The target is a histidine phosphatase family protein from Eubacteriales. Its binding site is a surface of helices and loops, edged by a strand, where aromatic side chains lie beside several acidic ones.

Target sequence: MKLLVTRHGETEWNKKNLILGRTDIPLNDTGIMQAKRLRDNIPFEFKYVFASPLKRTAMTAQIICENKDIEIKYDDRLIEMDFGIFEGKDRGDELYQKEKRKFFARFKHGESYFMVAQRVYNFLDEVIKEYVGENVLIVTHNGISRVIHTYFCDLENEEFAAYSLGNCEIKVYNID

The starting design was a 68-residue minibinder with three helices: MPLTLEEILELLRRAAETHIPRPAVEEAKRLIREMPEVPEEEKAAALAEVEALKEESQRRRRERFRRR

The predicted pose of the binder on its target:
């Protein structure tokens, strides 16, 4: 079984280096092009696709699945972290950079990575059990990709803080 | 509002039934060590429990992915 994890294509807020969580921003032209390139270059065949229901992830998944007979399954457990008061701020904000290293502490008016891990791990446990021997594509967000990585890899805080997935970058996990 | 010692332990106890991310273990240990009004003996007991919960979580994770 292979789990193919990708992050949505570029949006205007990514281009401007803004923190993007629950704000429902669509792909920009670069993001559409990135998704088309990923569609044409995914290294493994897959029969099942799960996506976050946000516009940017839905659009990315729809582009990848063009001319494929595959139903996209939207799952709320894959929605990006709620960054609370940090939504729309510059990603280089010093307080944000400190808070993103914390696992238990919630972003003010938002989620903690611990809360995100509970919903993401519940999703992963279910998919791994149900789709044994199948390749599954997951189209999600950077915050979710970081949490997925902690499910498969025993990361220290510094490694967790440093892990990210680029727009339409793909990470493959092998599960036996 | 900062998490209390018991709140940290309760969160980890629940997560240990499925999976505790290592970053959560490391942050829990740091928060416990830095608590100013908790006696050192109580901190030591809590840190020992965090380590035991980490070990149990890793054991359950290995069993969950073991092929049968």
């Amino acid at each position: 079984m292979k789990l193919l994890v990708t992050r949505h294509g570029e949006t205007e807020w990514n281009k401007k280096n803004l923190i993007l969580g629950r704000t429902d921003i669509p792909l920009n032209d670069t993001g559409i092009m990135q998704a088309k390139r990923l569609r044409d270059n995914i290294p493994f065949e897959f029969k099942y696709v799960f996506a976050s229901p946000l516009k940017r992830t839905a659009m990315t998944a729809q582009i990848i699945c063009e001319n494929k007979d595959i139903e996209i399954k939207y799952d709320d457990r894959l929605i990006e972290m709620d960054f609370g008061i940090f939504e729309g701020k510059d990603r280089g904000d010093e307080l944000y950079q400190k808070e993103k290293r914390k696992f238990f502490a919630r972003f003010k008016h938002g989620e903690s990575y611990f809360m995100v891990a509970q919903r993401v791990y519940n999703f992963l446990d279910e998919v791994i059990k149900e789709y044994v021997g199948e390749n599954v594509l997951i189209v999600t967000h950077n915050g979710i990709s970081r949490v997925i990585h902690t499910y498969f890899c025993d990361l220290e805080n510094e490694e967790f803080a440093a892990y990210s997935l680029g727009n339409c970058e793909i990470k493959v996990y092998n599960i036996d | 509002m900062p998490l209390t010692l018991e709140e940290i332990l309760e969160l980890l106890r629940r997560a240990a039934e499925t999976h505790i991310p290592r970053p959560a273990v490391e942050e829990a240990k740091r928060l416990i060590r830095e608590m100013p009004e908790v006696p050192e003996e109580e901190k030591a007991a809590a840190l020992a429990e965090v380590e035991a919960l980490k070990e149990e979580s890793q054991r359950r994770r290995r069993e969950r992915f073991r092929r049968r």

All structures and binding effects here are computed predictions, not experimental findings. Each round made substitutions in the template, the best binder so far, and was compared with it.

## Round 1: Leu11Glu + Arg22Tyr

The binder's Leu11, in helix 1, lay against target Phe104 and Phe114. Arg22, in helix 2, touched target Asp154, Leu155 and Glu156, forming a salt bridge with Asp154. The predicted effect was neutral, and the template stayed. Glu11 lost Phe114 and Tyr22 lost the bridge, but new contacts elsewhere may have compensated.

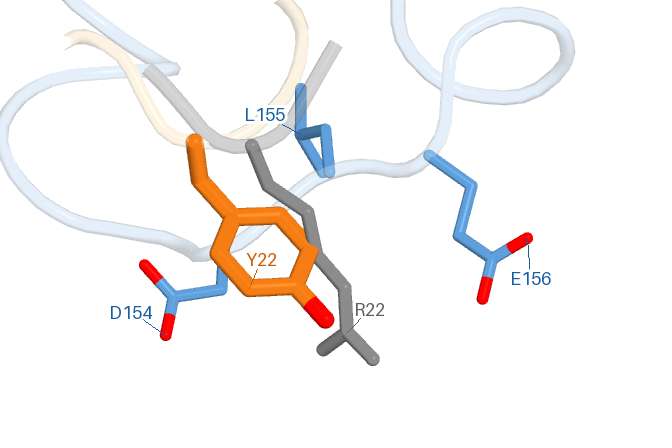
Arg22Tyr beside target Asp154, Leu155 and Glu156, with the old side chain gray, the new one orange and target residues blue. Throughout, dashed lines are the polar contacts of just the one model drawn; the discussion ignores those that don't recur across predictions.

## Round 2: Arg67Gln

Arg67, in the binder's tail, only grazed target Asp176. Predicted affinity was retained, leaving the template unchanged. Gln67 made no lasting contact, so this position probably contributed little.

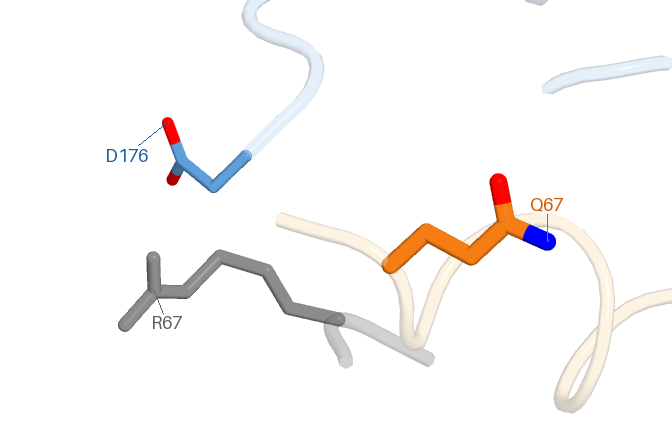
Arg67Gln near target Asp176.

## Round 3: Leu11Lys + Phe65Leu

Binder Leu11 covered target Phe104 and Phe114, while Phe65, in helix 3, rested on target Ile128 and Tyr151. Modelled binding improved, and this became the template. Lys11 kept both rings, plausibly through its hydrocarbon stem, and the smaller Leu65 shifted to target Phe152 and Ile175. Neither substitution could be credited alone.

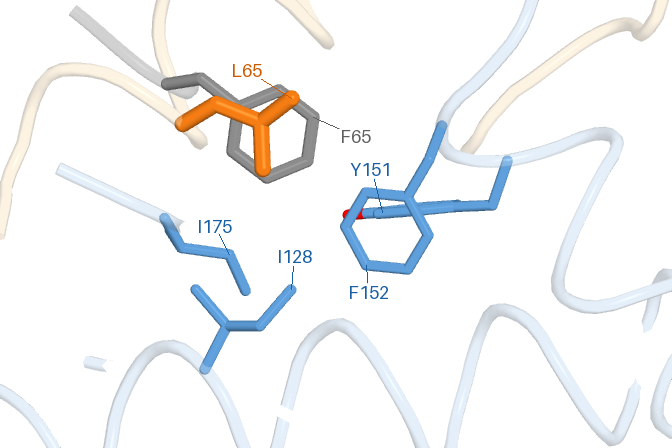
Phe65Leu among target Ile128, Tyr151, Phe152 and Ile175.

## Round 4: Arg61His

Arg61, in the binder's helix 3, hydrogen-bonded to the backbone of target Tyr151. The variant was a keeper, predicted to bind better. His61 preserved that bond and also packed against Tyr151, suggesting that a compact ring suited this aromatic neighbour.

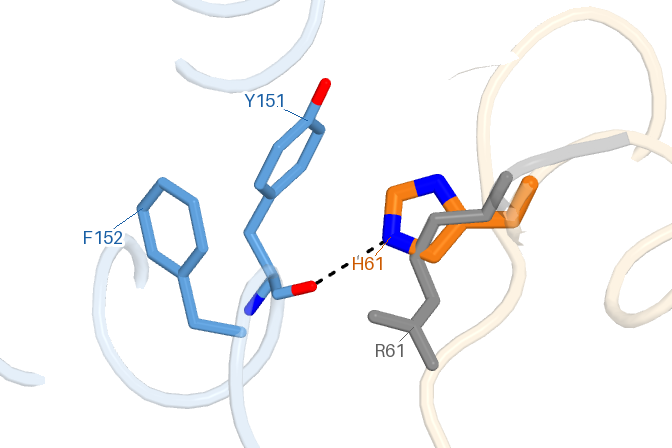
Arg61His beside target Tyr151 and Phe152.

## Round 5: Leu3Phe + Leu12Tyr

Binder Leu3, in the opening loop, and Leu12, in helix 1, both touched target Phe104. With these substitutions, the binder was predicted to bind worse, and they were dropped. Both new rings still met Phe104, and Phe3 added target Ala105, so the contacts did not explain the decline.

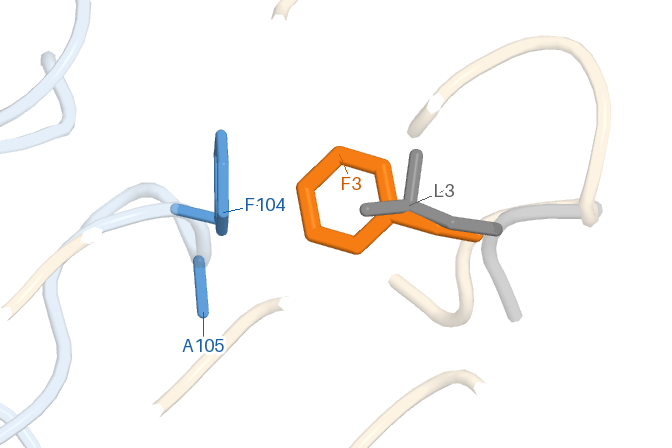
Leu3Phe beside target Phe104 and Ala105.

## Round 6: Lys11Arg + His61Arg

Binder Lys11 lay across target Phe104 and Phe114, and His61 engaged target Tyr151. The pair was expected to weaken binding and was discarded. Arg11 kept both rings. Arg61 bonded to the backbones of target Tyr151 and Phe152 but gave up the packing, a plausible cost given round 4.

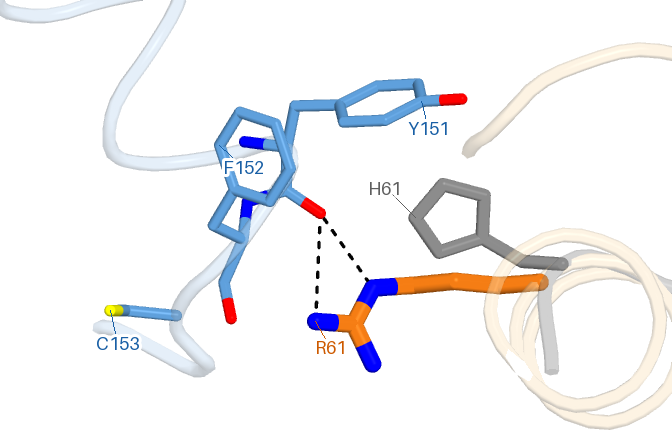
His61Arg near target Tyr151, Phe152 and Cys153.

## Round 7: His19Glu + Glu27Leu

His19, in the binder's loop after helix 1, touched target Tyr121 and hydrogen-bonded to the Thr150 backbone. Glu27, in helix 2, lay along target Lys102, Phe103 and Phe104, bonding to both phenylalanines' backbones. The predicted effect was strongly unfavorable, and the template stayed. No reliable bound arrangement emerged. Leucine's side chain cannot make those bonds, though either substitution could have been responsible.

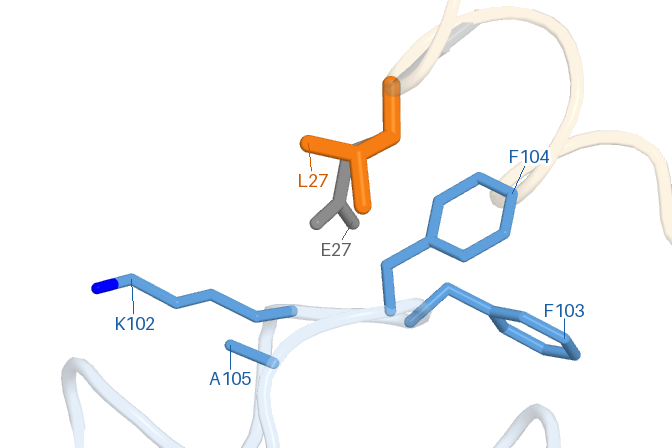
Glu27Leu, laid onto the earlier design's pose, beside target Lys102, Phe103, Phe104 and Ala105.

## Round 8: His19Gln + Glu27Leu

Binder His19 again started against target Tyr121 and Thr150, and Glu27 against the Phe103 loop. Predicted affinity fell sharply, and the pair was rejected. Once more the binder could not be placed with confidence, casting suspicion on the shared Glu27Leu without isolating it.

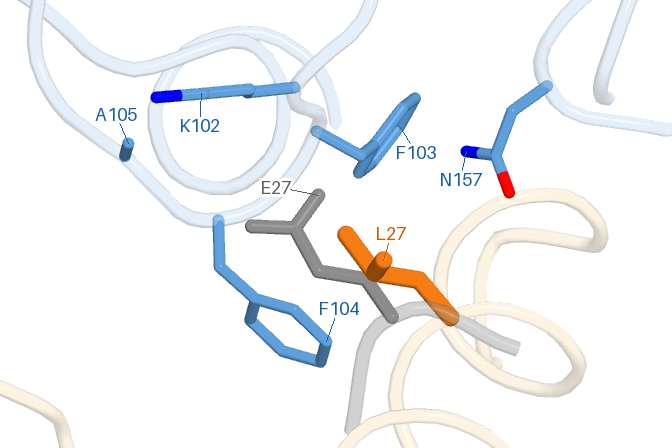
Glu27Leu near target Lys102, Phe103, Phe104, Ala105 and Asn157.

## Round 9: Arg22Glu

In this template, binder Arg22 formed salt bridges with target Asp154 and Glu156. Modelled binding weakened, so arginine stayed. Glu22 put negative charge beside Asp154, and binder Glu26 now sat near Glu156. Repulsion was the likely cause, since the variant carrying uncharged tyrosine had held steady.

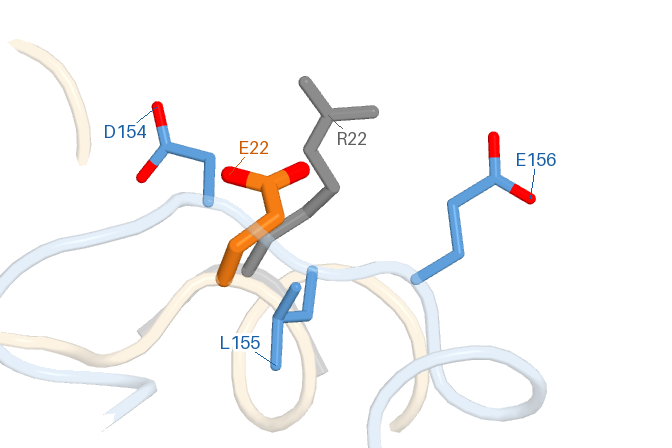
Arg22Glu beside target Asp154, Leu155 and Glu156.

## Round 10: Ala24Glu + Arg68Leu

Ala24, in the binder's helix 2, nestled against target Phe103 and Phe104, while the terminal Arg68 touched target Ile175. The variant was predicted to bind far worse and was dropped. Its placement was uncertain. Forcing a larger, charged group against two rings may have been costly, although Arg68Leu could also have mattered.

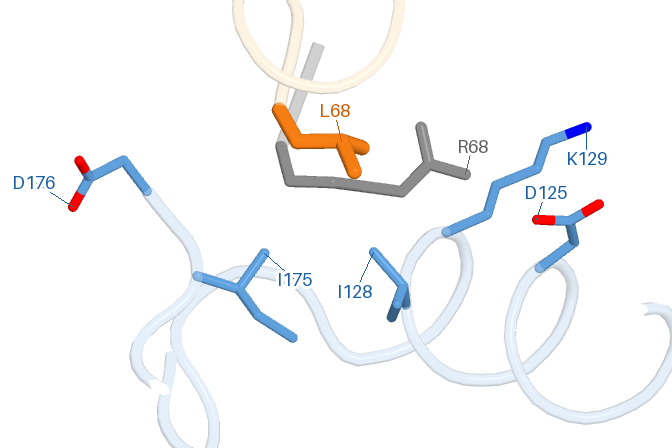
Arg68Leu near target Asp125, Ile128, Lys129, Ile175 and Asp176.

## Round 11: Ala24Thr + Glu26Asp

Binder Ala24 met target Phe103 and Phe104, whereas Glu26 only brushed target Asn157. With both replaced, the binder was expected to bind worse, and the template stood. Asp26 remained marginal, while Thr24 traded Phe103 for target Phe114. Together with round 10, this suggested little room at position 24.

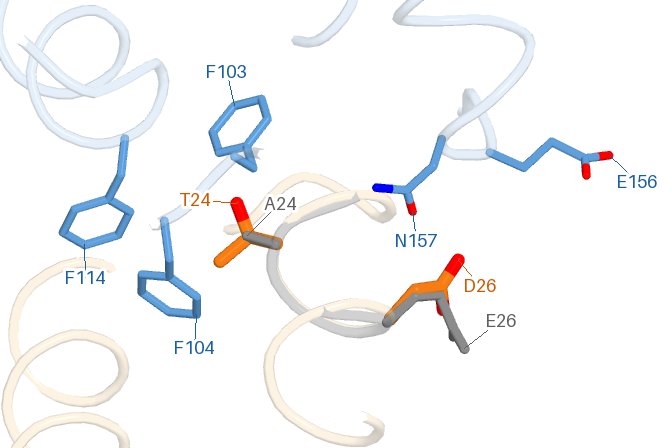
Ala24Thr + Glu26Asp near target Phe103, Phe104, Phe114, Glu156 and Asn157.

## Round 12: Lys11Arg + His19Gln

Binder Lys11 contacted target Phe104 and Phe114, and His19 contacted target Tyr121 and Thr150. The pair was expected to weaken binding greatly and was discarded. These contacts all survived, and Arg11 added a bond to the Phe104 backbone, leaving the large decline unexplained. Because Gln19 still allowed a defined complex, Glu27Leu looked the likelier cause of round 8's uncertain placement.

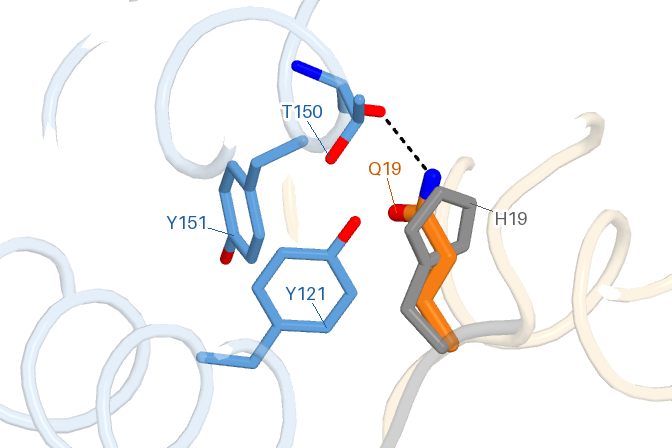
His19Gln beside target Tyr121, Thr150 and Tyr151.

## Round 13: Pro23Val + Arg66Gly

Pro23, in the binder's helix 2, sat on target Phe103 and Phe160, while Arg66, in the tail, had no stable partner. The predicted effect was favorable, and both entered the template. Val23 kept the rings, reached target Asn157 and formed a backbone-to-backbone hydrogen bond with target Leu155, probably using the amide hydrogen that proline lacks. Gly66 only skimmed target Asp176, but its share was not isolated.

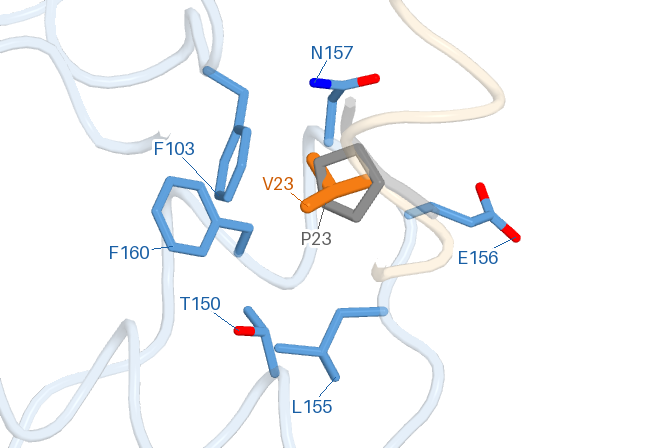
Pro23Val among target Phe103, Leu155, Asn157 and Phe160.

## Round 14: Glu26Trp + Leu65Tyr

Binder Glu26 lightly touched target Glu156 and Asn157, and Leu65 rested on target Phe152. Predicted affinity diminished greatly, so neither substitution was kept. Trp26 found little contact. Tyr65 hydrogen-bonded to target Asp125 and Tyr151 but left Phe152 for Ile128 and Tyr151, where Phe65 had lain. An aromatic ring may have fitted less well than leucine here.

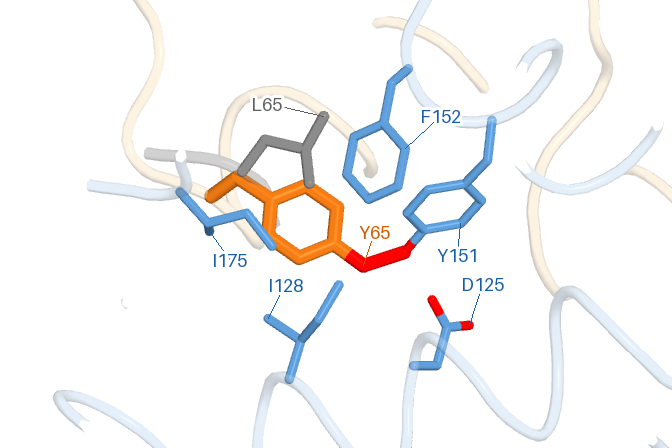
Leu65Tyr among target Asp125, Ile128, Tyr151, Phe152 and Ile175.

## Round 15: Leu3Phe + Arg22Ser + Arg64Lys

Binder Leu3 touched target Phe104, while Arg22 and helix 3's Arg64 formed salt bridges with target Glu156 and Asp125, respectively. Modelled binding improved, and all three were carried forward. Phe3 added target Ala105, Ser22 exchanged its bridge for a hydrogen bond to the target's Leu155 backbone, and Lys64 preserved the Asp125 bridge. Credit could not be divided, but Phe3's presence hinted that Leu12Tyr had been the liability in round 5.

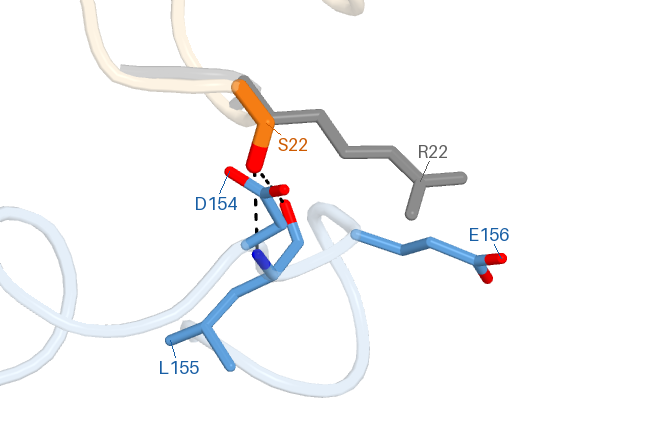
Arg22Ser beside target Asp154, Leu155 and Glu156.

## Round 16: Lys11Arg + Val23Lys

Binder Lys11 spanned target Phe104 and Phe114. Val23 touched target Phe103, Asn157 and Phe160 and bonded to the Leu155 backbone. The variant was predicted to bind far worse and was dropped. Arg11 lost Phe114, and Lys23 lost the Leu155 bond despite new ones to target Arg101 and Asn157. Charge beside the rings may have been costly, though every variant containing Arg11 had also declined.

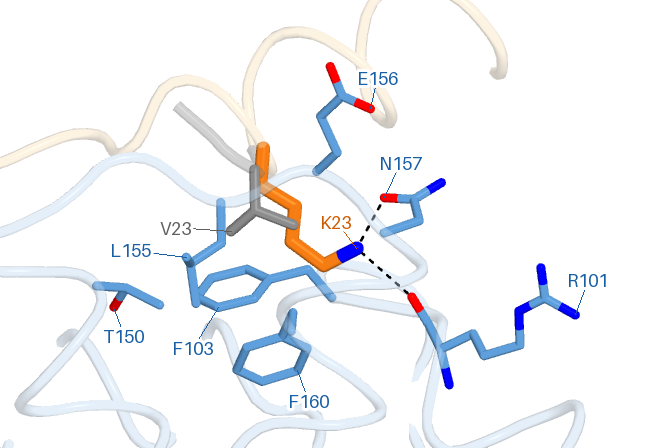
Val23Lys among target Arg101, Phe103, Leu155, Asn157 and Phe160.

## The resulting design

The best design came from round 15: MPFTLEEILEKLRRAAETHIPSVAVEEAKRLIREMPEVPEEEKAAALAEVEALKEESQRRHREKLGRR

It carried Leu3Phe, Leu11Lys, Arg22Ser, Pro23Val, Arg61His, Arg64Lys, Phe65Leu and Arg66Gly. It was predicted to bind far better than the start, with a confidently modelled interface.

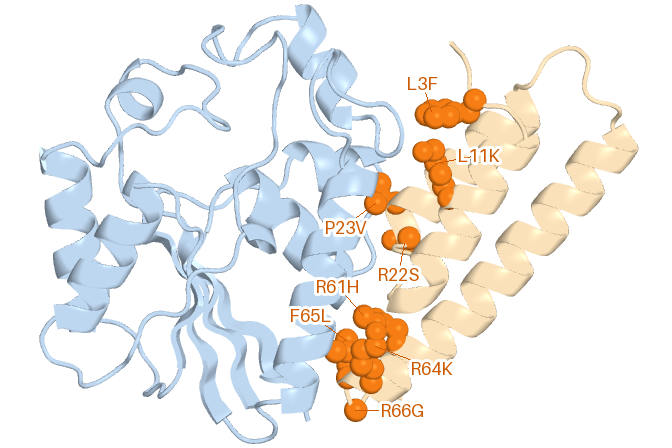
The final complex, with the target pale blue, the binder pale orange and side chains that differ from the start as orange spheres.

The predictions favored covering target Phe103, Phe104 and Phe114 with nonpolar surface, supplied by the binder's Phe3, Lys11 stem, Leu12, small Ala24 and compact Val23. They also favored hydrogen bonds to exposed target backbone: Glu27 at Phe103 and Phe104, Ser22 and Val23 at Leu155, and His61 at Tyr151. Binder His19 against target Tyr121, a positive residue at 64 facing target Asp125, and Leu65 against target Phe152 and Ile175 completed the interface.

The clearest thing to avoid was negative charge at binder position 22, beside the target's acidic loop. On evidence from combined substitutions only, the predictions also disfavored arginine at 11, tyrosine at 12 or 65, lysine at 23, larger residues at 24, tryptophan at 26, and replacing His19 or Glu27.